Biochemist: The target is archaeal 50S ribosomal protein L18e: MTKTNKEVLQMITNLKNMESKLISRVADEISRTGKKGREVNLTRLNRFTKENETIIVPGKVLGGGDIDHKITISALKFSRGALSKLEKSGSKIVPLYELMKEPVQGKKIRIIG

The starting nanobody, numbered sequentially along its chain, is: QVQLVESGGGSVQAGGSLRLSCAASGSSFRLILMGWYRQAPGKQRELVAAISSRGSTEYADFVKGRFTISRDNAKNTVYLQMNSLKPEDTAVYYCKALALPRSNPNELYQYWGQGTQVTVSS

Structural biologist: All structures and binding outcomes here are computed predictions, not measurements.

Biochemist: Does Asn106→Asp, in the binder's CDR3, improve recognition of the target?

Structural biologist: No, predicted recognition is essentially unaffected. Either residue hydrogen-bonds to target Ile111 backbone to backbone, which needs no particular side chain. Binder Arg45 gains contact with target Pro103, but we keep the starting design.

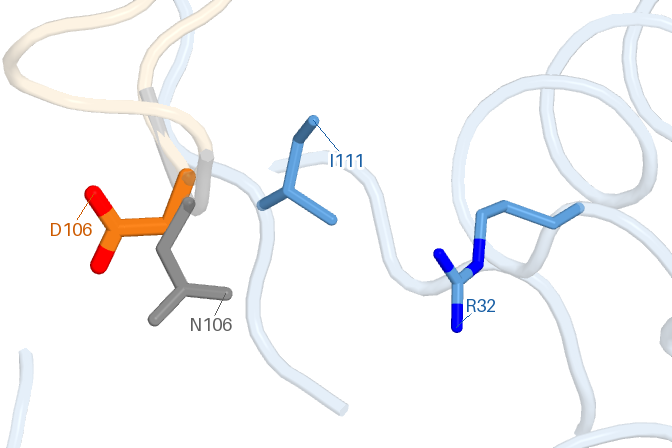
Asn106→Asp near target Arg32 and Ile111, with the old side chain gray, the new one orange and target residues blue. Here and below, any dashes link polar atoms that lie close in one sampled model; the text counts only contacts that most of the models share.

Biochemist: Your verdict on Tyr111→His in CDR3: tighter, looser or the same?

Structural biologist: About the same, as modelled. Tyrosine rests against target Gly106, while the smaller histidine only grazes Gln105 and Gly106. The running best tolerates that loss but gains nothing, so tyrosine stays.

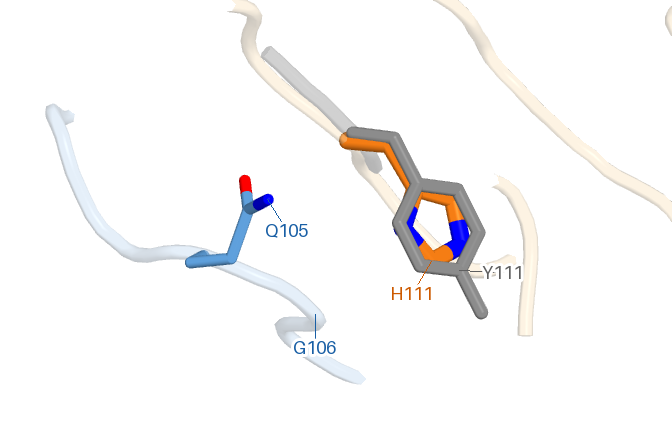
Tyr111→His beside target Gln105 and Gly106.

Biochemist: Would you expect Ser53→Glu/Thr57→Val/Leu98→Tyr to loosen the hold?

Structural biologist: Yes, the predicted hold loosens. In CDR2, Ser53 hydrogen-bonds to target Glu29 and Thr57 skims Arg25, while CDR3's Leu98 lies against target Met100. This candidate cannot be placed reliably. Glutamate might repel Glu29, or tyrosine might crowd Met100, but the effects can't be separated.

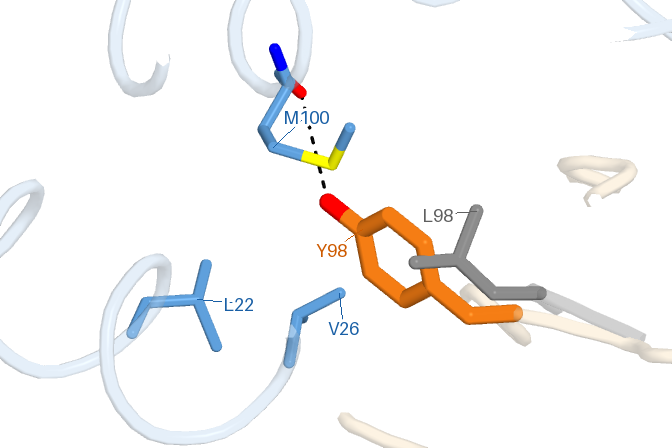
Leu98→Tyr with target Leu22, Val26 and Met100.

Biochemist: Does Gln110→Thr in CDR3 favour binding or disfavour it?

Structural biologist: The prediction favours it, making this the running best. Threonine keeps the backbone hydrogen bonds to target Gly106 and Lys107, but gives up glutamine's bond to the Leu99 backbone and its contact with Ile109. Binder Asp61 gains a hydrogen bond to target Asn14. Threonine's branched side chain suits extended strands, so it may steady the backbone pairing.

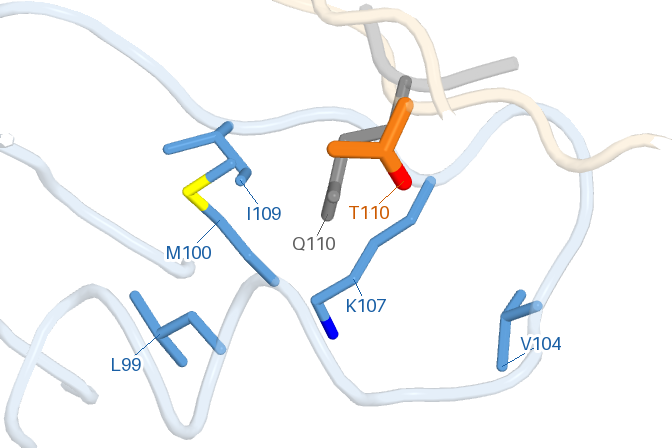
Gln110→Thr among target Leu99, Met100, Val104, Lys107 and Ile109.

Biochemist: Suppose I say Leu108→Trp, in CDR3, impairs recognition. True?

Structural biologist: True, predicted recognition suffers badly. Like leucine, tryptophan pairs with the backbone of target Ile109 and touches Ile111, and it also reaches Val26 and Ile30. Binder Glu107 gains a salt bridge to target Arg110, but binder Arg30, Leu33 and Ser56 lose contacts with Glu29, Met100 and Arg25, respectively. The bulky ring may lever the other loops out of place.

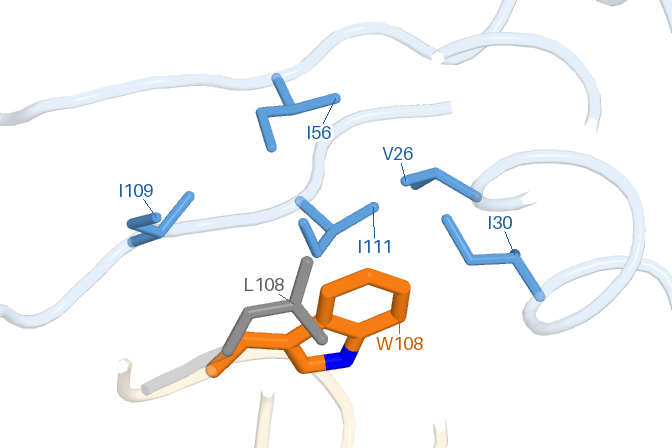
Leu108→Trp among target Val26, Ile30, Ile56, Ile109 and Ile111.

Biochemist: Does Ser52→Thr/Glu58→Arg/Tyr59→Arg, around CDR2, cost us any binding?

Structural biologist: Yes, binding is predicted to fall. Ser52's hydrogen bond to target Glu29 goes, as do Glu58's salt bridge to Arg25 and contact with Lys21. Tyr59 only brushes target Met18, and its replacement finds no lasting partner. Extra positive charge near Lys21 and Arg25 plausibly hurts, though no swap is isolated.

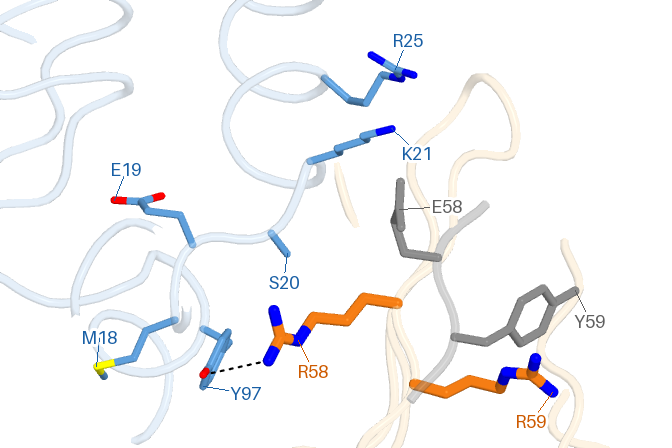
Glu58→Arg/Tyr59→Arg near target Met18, Lys21, Arg25 and Tyr97.

Biochemist: Does Ile32→Asn in CDR1 improve recognition?

Structural biologist: No, modelled recognition worsens. Asparagine stays against target Glu29 and adds a hydrogen bond, but binder Arg30 loses its salt bridge and hydrogen bond to that residue, and binder Leu33 leaves target Met100. The new bond apparently doesn't repay those losses.

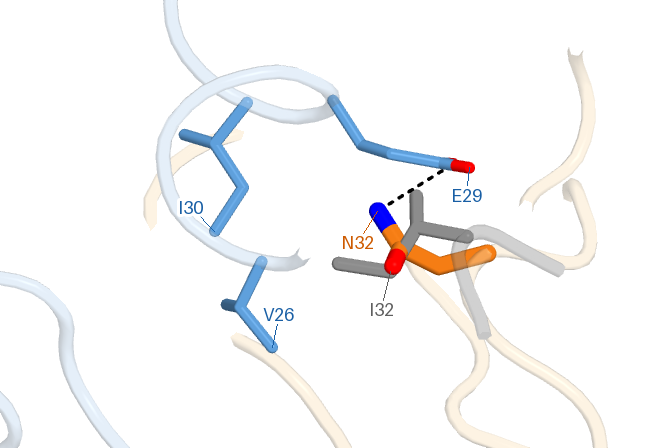
Ile32→Asn beside target Val26, Glu29 and Ile30.

Biochemist: Tighter, looser or the same with Tyr111→Met?

Structural biologist: Much looser, by prediction. Methionine makes only glancing contact with target Gln105 and Gly106, and binder Asp61 loses its bond to target Asn14. A flat ring may cover the exposed backbone at glycine better than a flexible chain, although that hardly explains so large a drop.

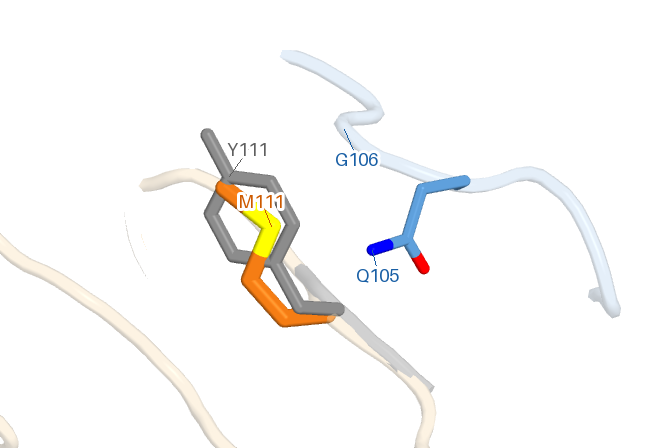
Tyr111→Met beside target Gln105 and Gly106.

Biochemist: Would Leu33→Thr in CDR1 loosen the hold?

Structural biologist: Yes, it is expected to loosen greatly. Leucine reaches target Met100, whereas threonine merely skims Arg25 and Glu29. Binder Leu108 gains contact with target Ile109, but Ser56 and Asp61 lose their target partners, Arg25 and Asn14. Threonine is probably too short to fill leucine's space.

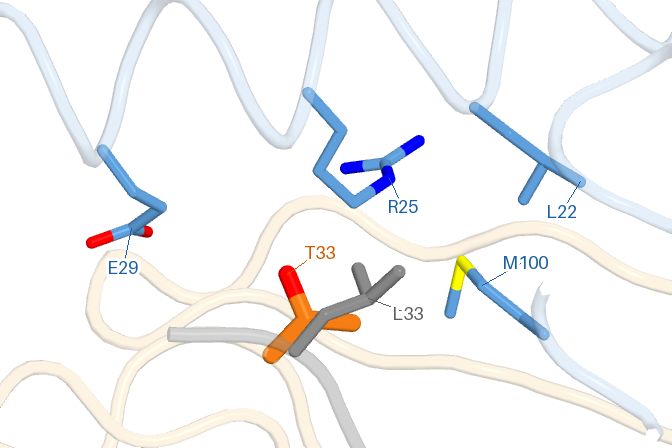
Leu33→Thr with target Leu22, Arg25, Glu29 and Met100.

Biochemist: Is Leu108→Tyr favourable or unfavourable?

Structural biologist: Strongly unfavourable in the prediction. Leucine's backbone pairing with target Ile109 and contact with Ile111 give way to a complex too uncertain to read. Taken with tryptophan, this suggests the hydrophobic site accommodates large rings poorly.

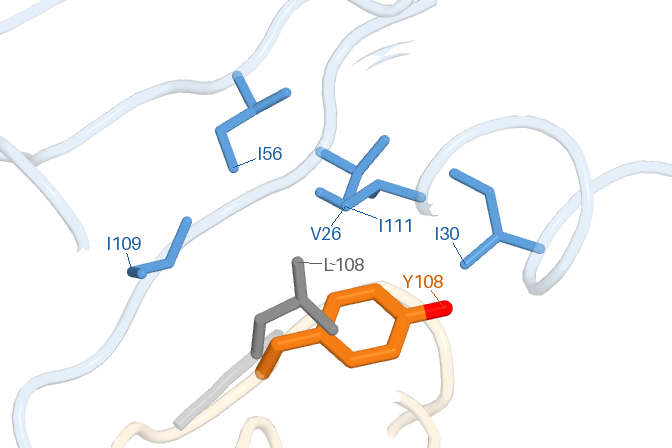
Leu108→Tyr among target Val26, Ile30, Ile56, Ile109 and Ile111.

Biochemist: True or false: Ile32→Val/Glu58→Asp/Thr110→Gln would impair recognition?

Structural biologist: True, and the computed loss is large. Valine still touches target Glu29. Aspartate keeps the Arg25 salt bridge but loses glutamate's close fit against Lys21 and Arg25. Glutamine regains its bond to the target's Leu99 backbone, while binder Leu33 loses Met100. Undoing the earlier threonine gain probably contributes, but the shorter side chains may too.

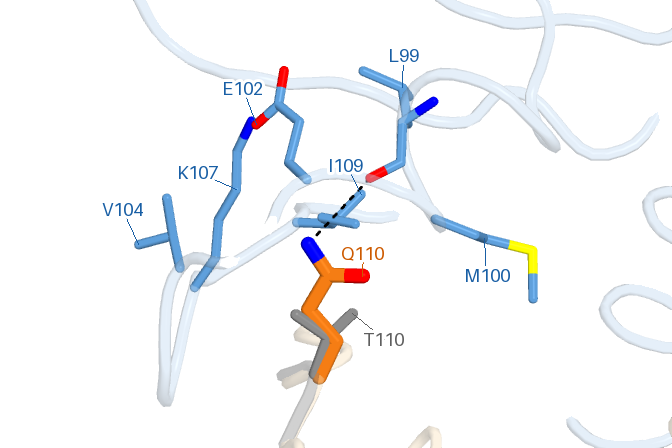
Thr110→Gln among target Leu99, Met100, Glu102, Val104, Lys107 and Ile109.

Biochemist: Does Tyr111→His cost anything with Thr110 next door?

Structural biologist: Yes, now it costs predicted binding. Again, tyrosine's contact with target Gly106 fades to a light touch on Gln105 and Gly106. The contacts don't explain why this matters more beside threonine, but tolerance in one design evidently needn't transfer to another.

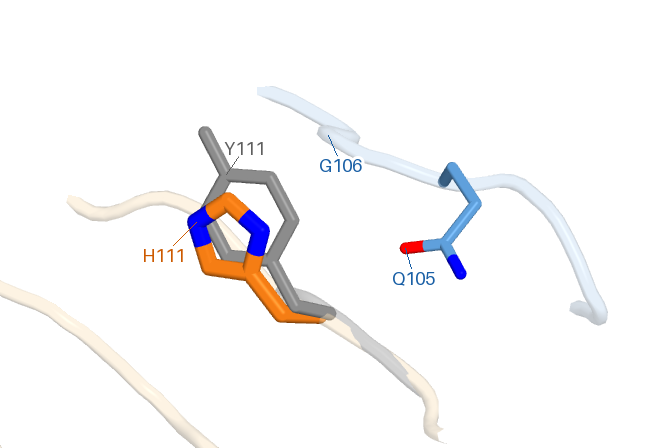
Tyr111→His, in the Thr110 design, beside target Gln105 and Gly106.

Biochemist: Does Ala50→Lys in CDR2 give better recognition?

Structural biologist: No, predicted recognition is far worse. Alanine sits just within reach of target Leu22, and with lysine no dependable binding arrangement emerges. A long, charged side chain probably has trouble fitting against that leucine, with positive target residues nearby.

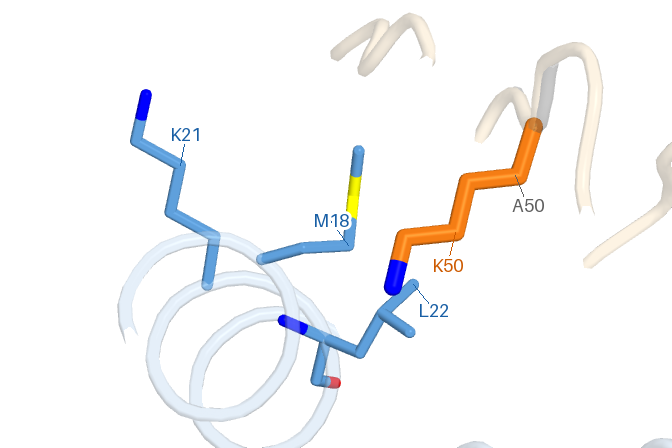
Ala50→Lys, laid onto the earlier design's pose, near target Met18, Lys21 and Leu22.

Biochemist: And your verdict on Leu33→Val?

Structural biologist: Far looser, as modelled. Leucine's contact with target Met100 disappears, valine finds no consistent replacement, and binder Ser56 loses its hydrogen bond to target Arg25. Since nonpolar valine fares like threonine, the likely problem is their short, branched shape more than polarity.

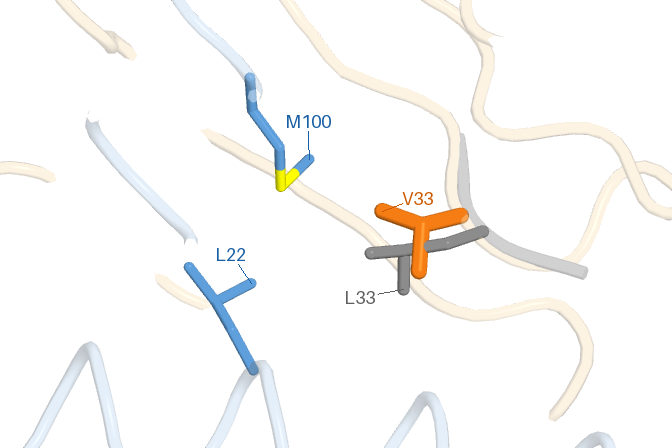
Leu33→Val with target Leu22 and Met100.

Biochemist: Would you expect Glu107→Tyr in CDR3 to loosen the hold?

Structural biologist: No, the predicted hold tightens, and this becomes the running best. Glutamate's salt bridge to target Lys108 goes, but tyrosine lies against both Lys108 and Arg110 and hydrogen-bonds to the latter. Binder Leu108 also reaches target Ile56. A ring spanning two long, basic side chains may be worth more than an exposed charge pair.

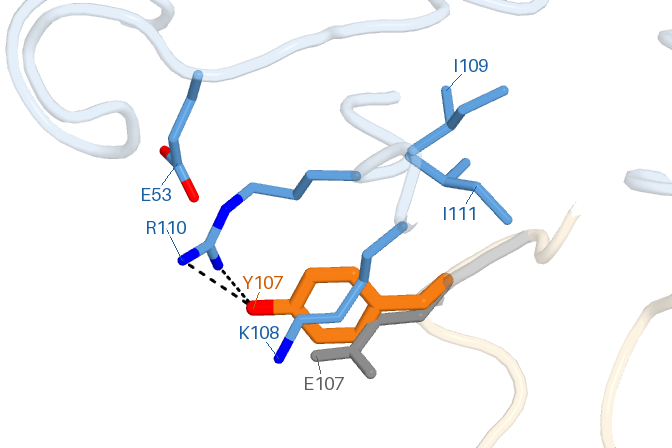
Glu107→Tyr with target Glu53, Lys108, Ile109, Arg110 and Ile111.

Biochemist: Does Ile32→Arg/Glu58→Asn/Asn106→Asp favour binding or disfavour it?

Structural biologist: It favours predicted binding, so all three swaps enter the running best. The binder's new Arg32 hydrogen-bonds to the backbone of target Glu29, as binder Arg30 loses its bonds there and its unfavourable proximity to the target's own Arg32. That target arginine now forms a salt bridge with Asp106. Asn58 trades contact with target Lys21 and Leu22 for a hydrogen bond to Arg25, and binder Leu47 meets Leu22. Asp106 was neutral alone in the starting design, so no single swap can take the credit.

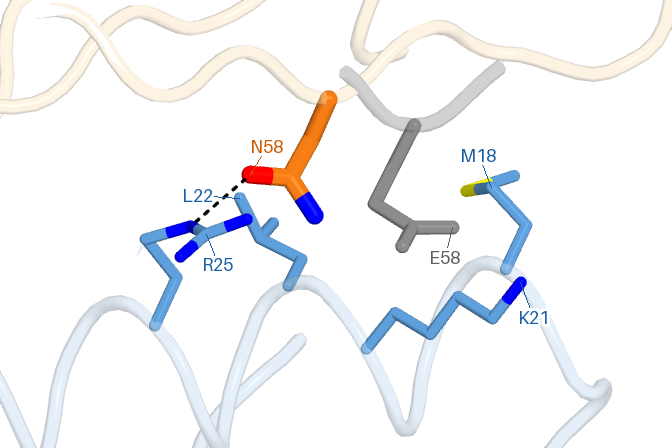
Glu58→Asn near target Met18, Lys21, Leu22 and Arg25.

Biochemist: Say I claim that Leu98→Phe/Thr110→Ser/Tyr111→Phe, all in CDR3, impairs recognition. Is that true?

Structural biologist: True, the predicted impairment is severe. In the running best, Leu98 nestles against target Val26 and Met100, Thr110 pairs with Gly106 and Lys107, and Tyr111 covers Gly106. This candidate's placement is too uncertain to trace contacts. Both candidates with a ring at 98 fare poorly, hinting at crowding, but both carry other swaps.

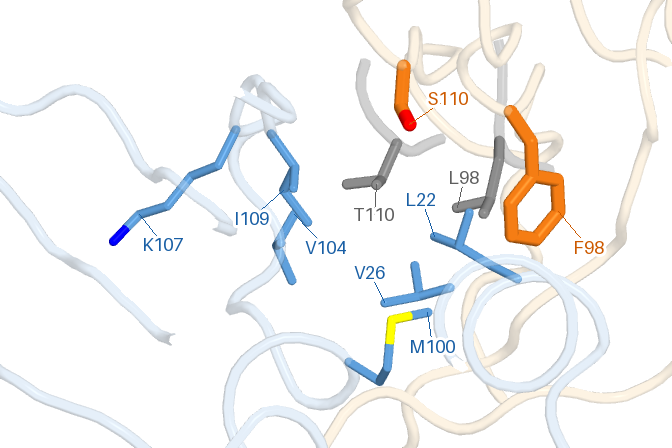
Thr110→Ser/Leu98→Phe with target Leu22, Val26, Met100, Val104, Lys107 and Ile109.

Biochemist: Do we lose any binding with Arg32→Trp/Leu33→Phe/Ser53→Gly in CDR1 and CDR2?

Structural biologist: Yes, a great deal in the prediction. Tryptophan touches target Glu29 and Ile30, and phenylalanine spreads over Leu22, Arg25, Val26 and Glu29, but all three positions lose their hydrogen bonds to Glu29. Binder Asn58, Leu98 and Asp106 also lose their links to target Arg25, Val26 and Arg32, respectively. Added bulk seems a poor substitute for that network, though each swap's share is unknown.

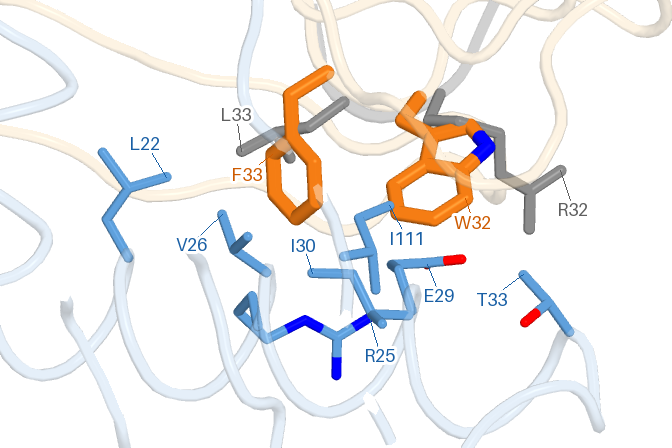
Leu33→Phe/Arg32→Trp near target Leu22, Arg25, Val26, Glu29, Ile30, Thr33 and Ile111.

Biochemist: Which design comes out best overall?

Structural biologist: The one carrying Ile32→Arg/Glu58→Asn/Asn106→Asp/Glu107→Tyr/Gln110→Thr, with a confidently modelled interface and far better predicted binding than the start: QVQLVESGGGSVQAGGSLRLSCAASGSSFRLRLMGWYRQAPGKQRELVAAISSRGSTNYADFVKGRFTISRDNAKNTVYLQMNSLKPEDTAVYYCKALALPRSNPDYLYTYWGQGTQVTVSS

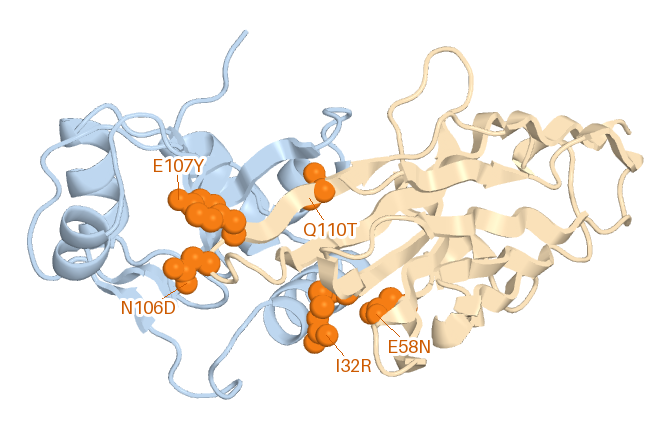
The whole final complex, with the target pale blue, the binder pale orange and side chains that differ from the start as orange spheres.

Biochemist: So what does this target want from a binder?

Structural biologist: The predictions favour a CDR3 that pairs, backbone to backbone, with the target strand from Gly106 to Ile111. Along it, they prefer binder Tyr107 across target Lys108 and Arg110, Leu108 among the isoleucines, compact Thr110, and Tyr111 over Gly106. Binder Lys96 and Leu98 hold target Met100, while framework Trp112 lies along target Lys101 to Pro103.

On the target's helix, they favour hydrogen bonds to Glu29 from binder Arg32, Leu33 and Ser53, and to Arg25 from Asn58, with Asp106 meeting the target's Arg32. The three new residues among these are supported only as a set.

They disfavour large rings at binder position 108, short branched residues at 33, lysine at 50, asparagine at 32, and histidine or methionine at 111 beside Thr110. Less certainly, they argue against rings at 98 and positive charge at 58 and 59. An extra contact is seldom favoured when it comes at the expense of the existing network.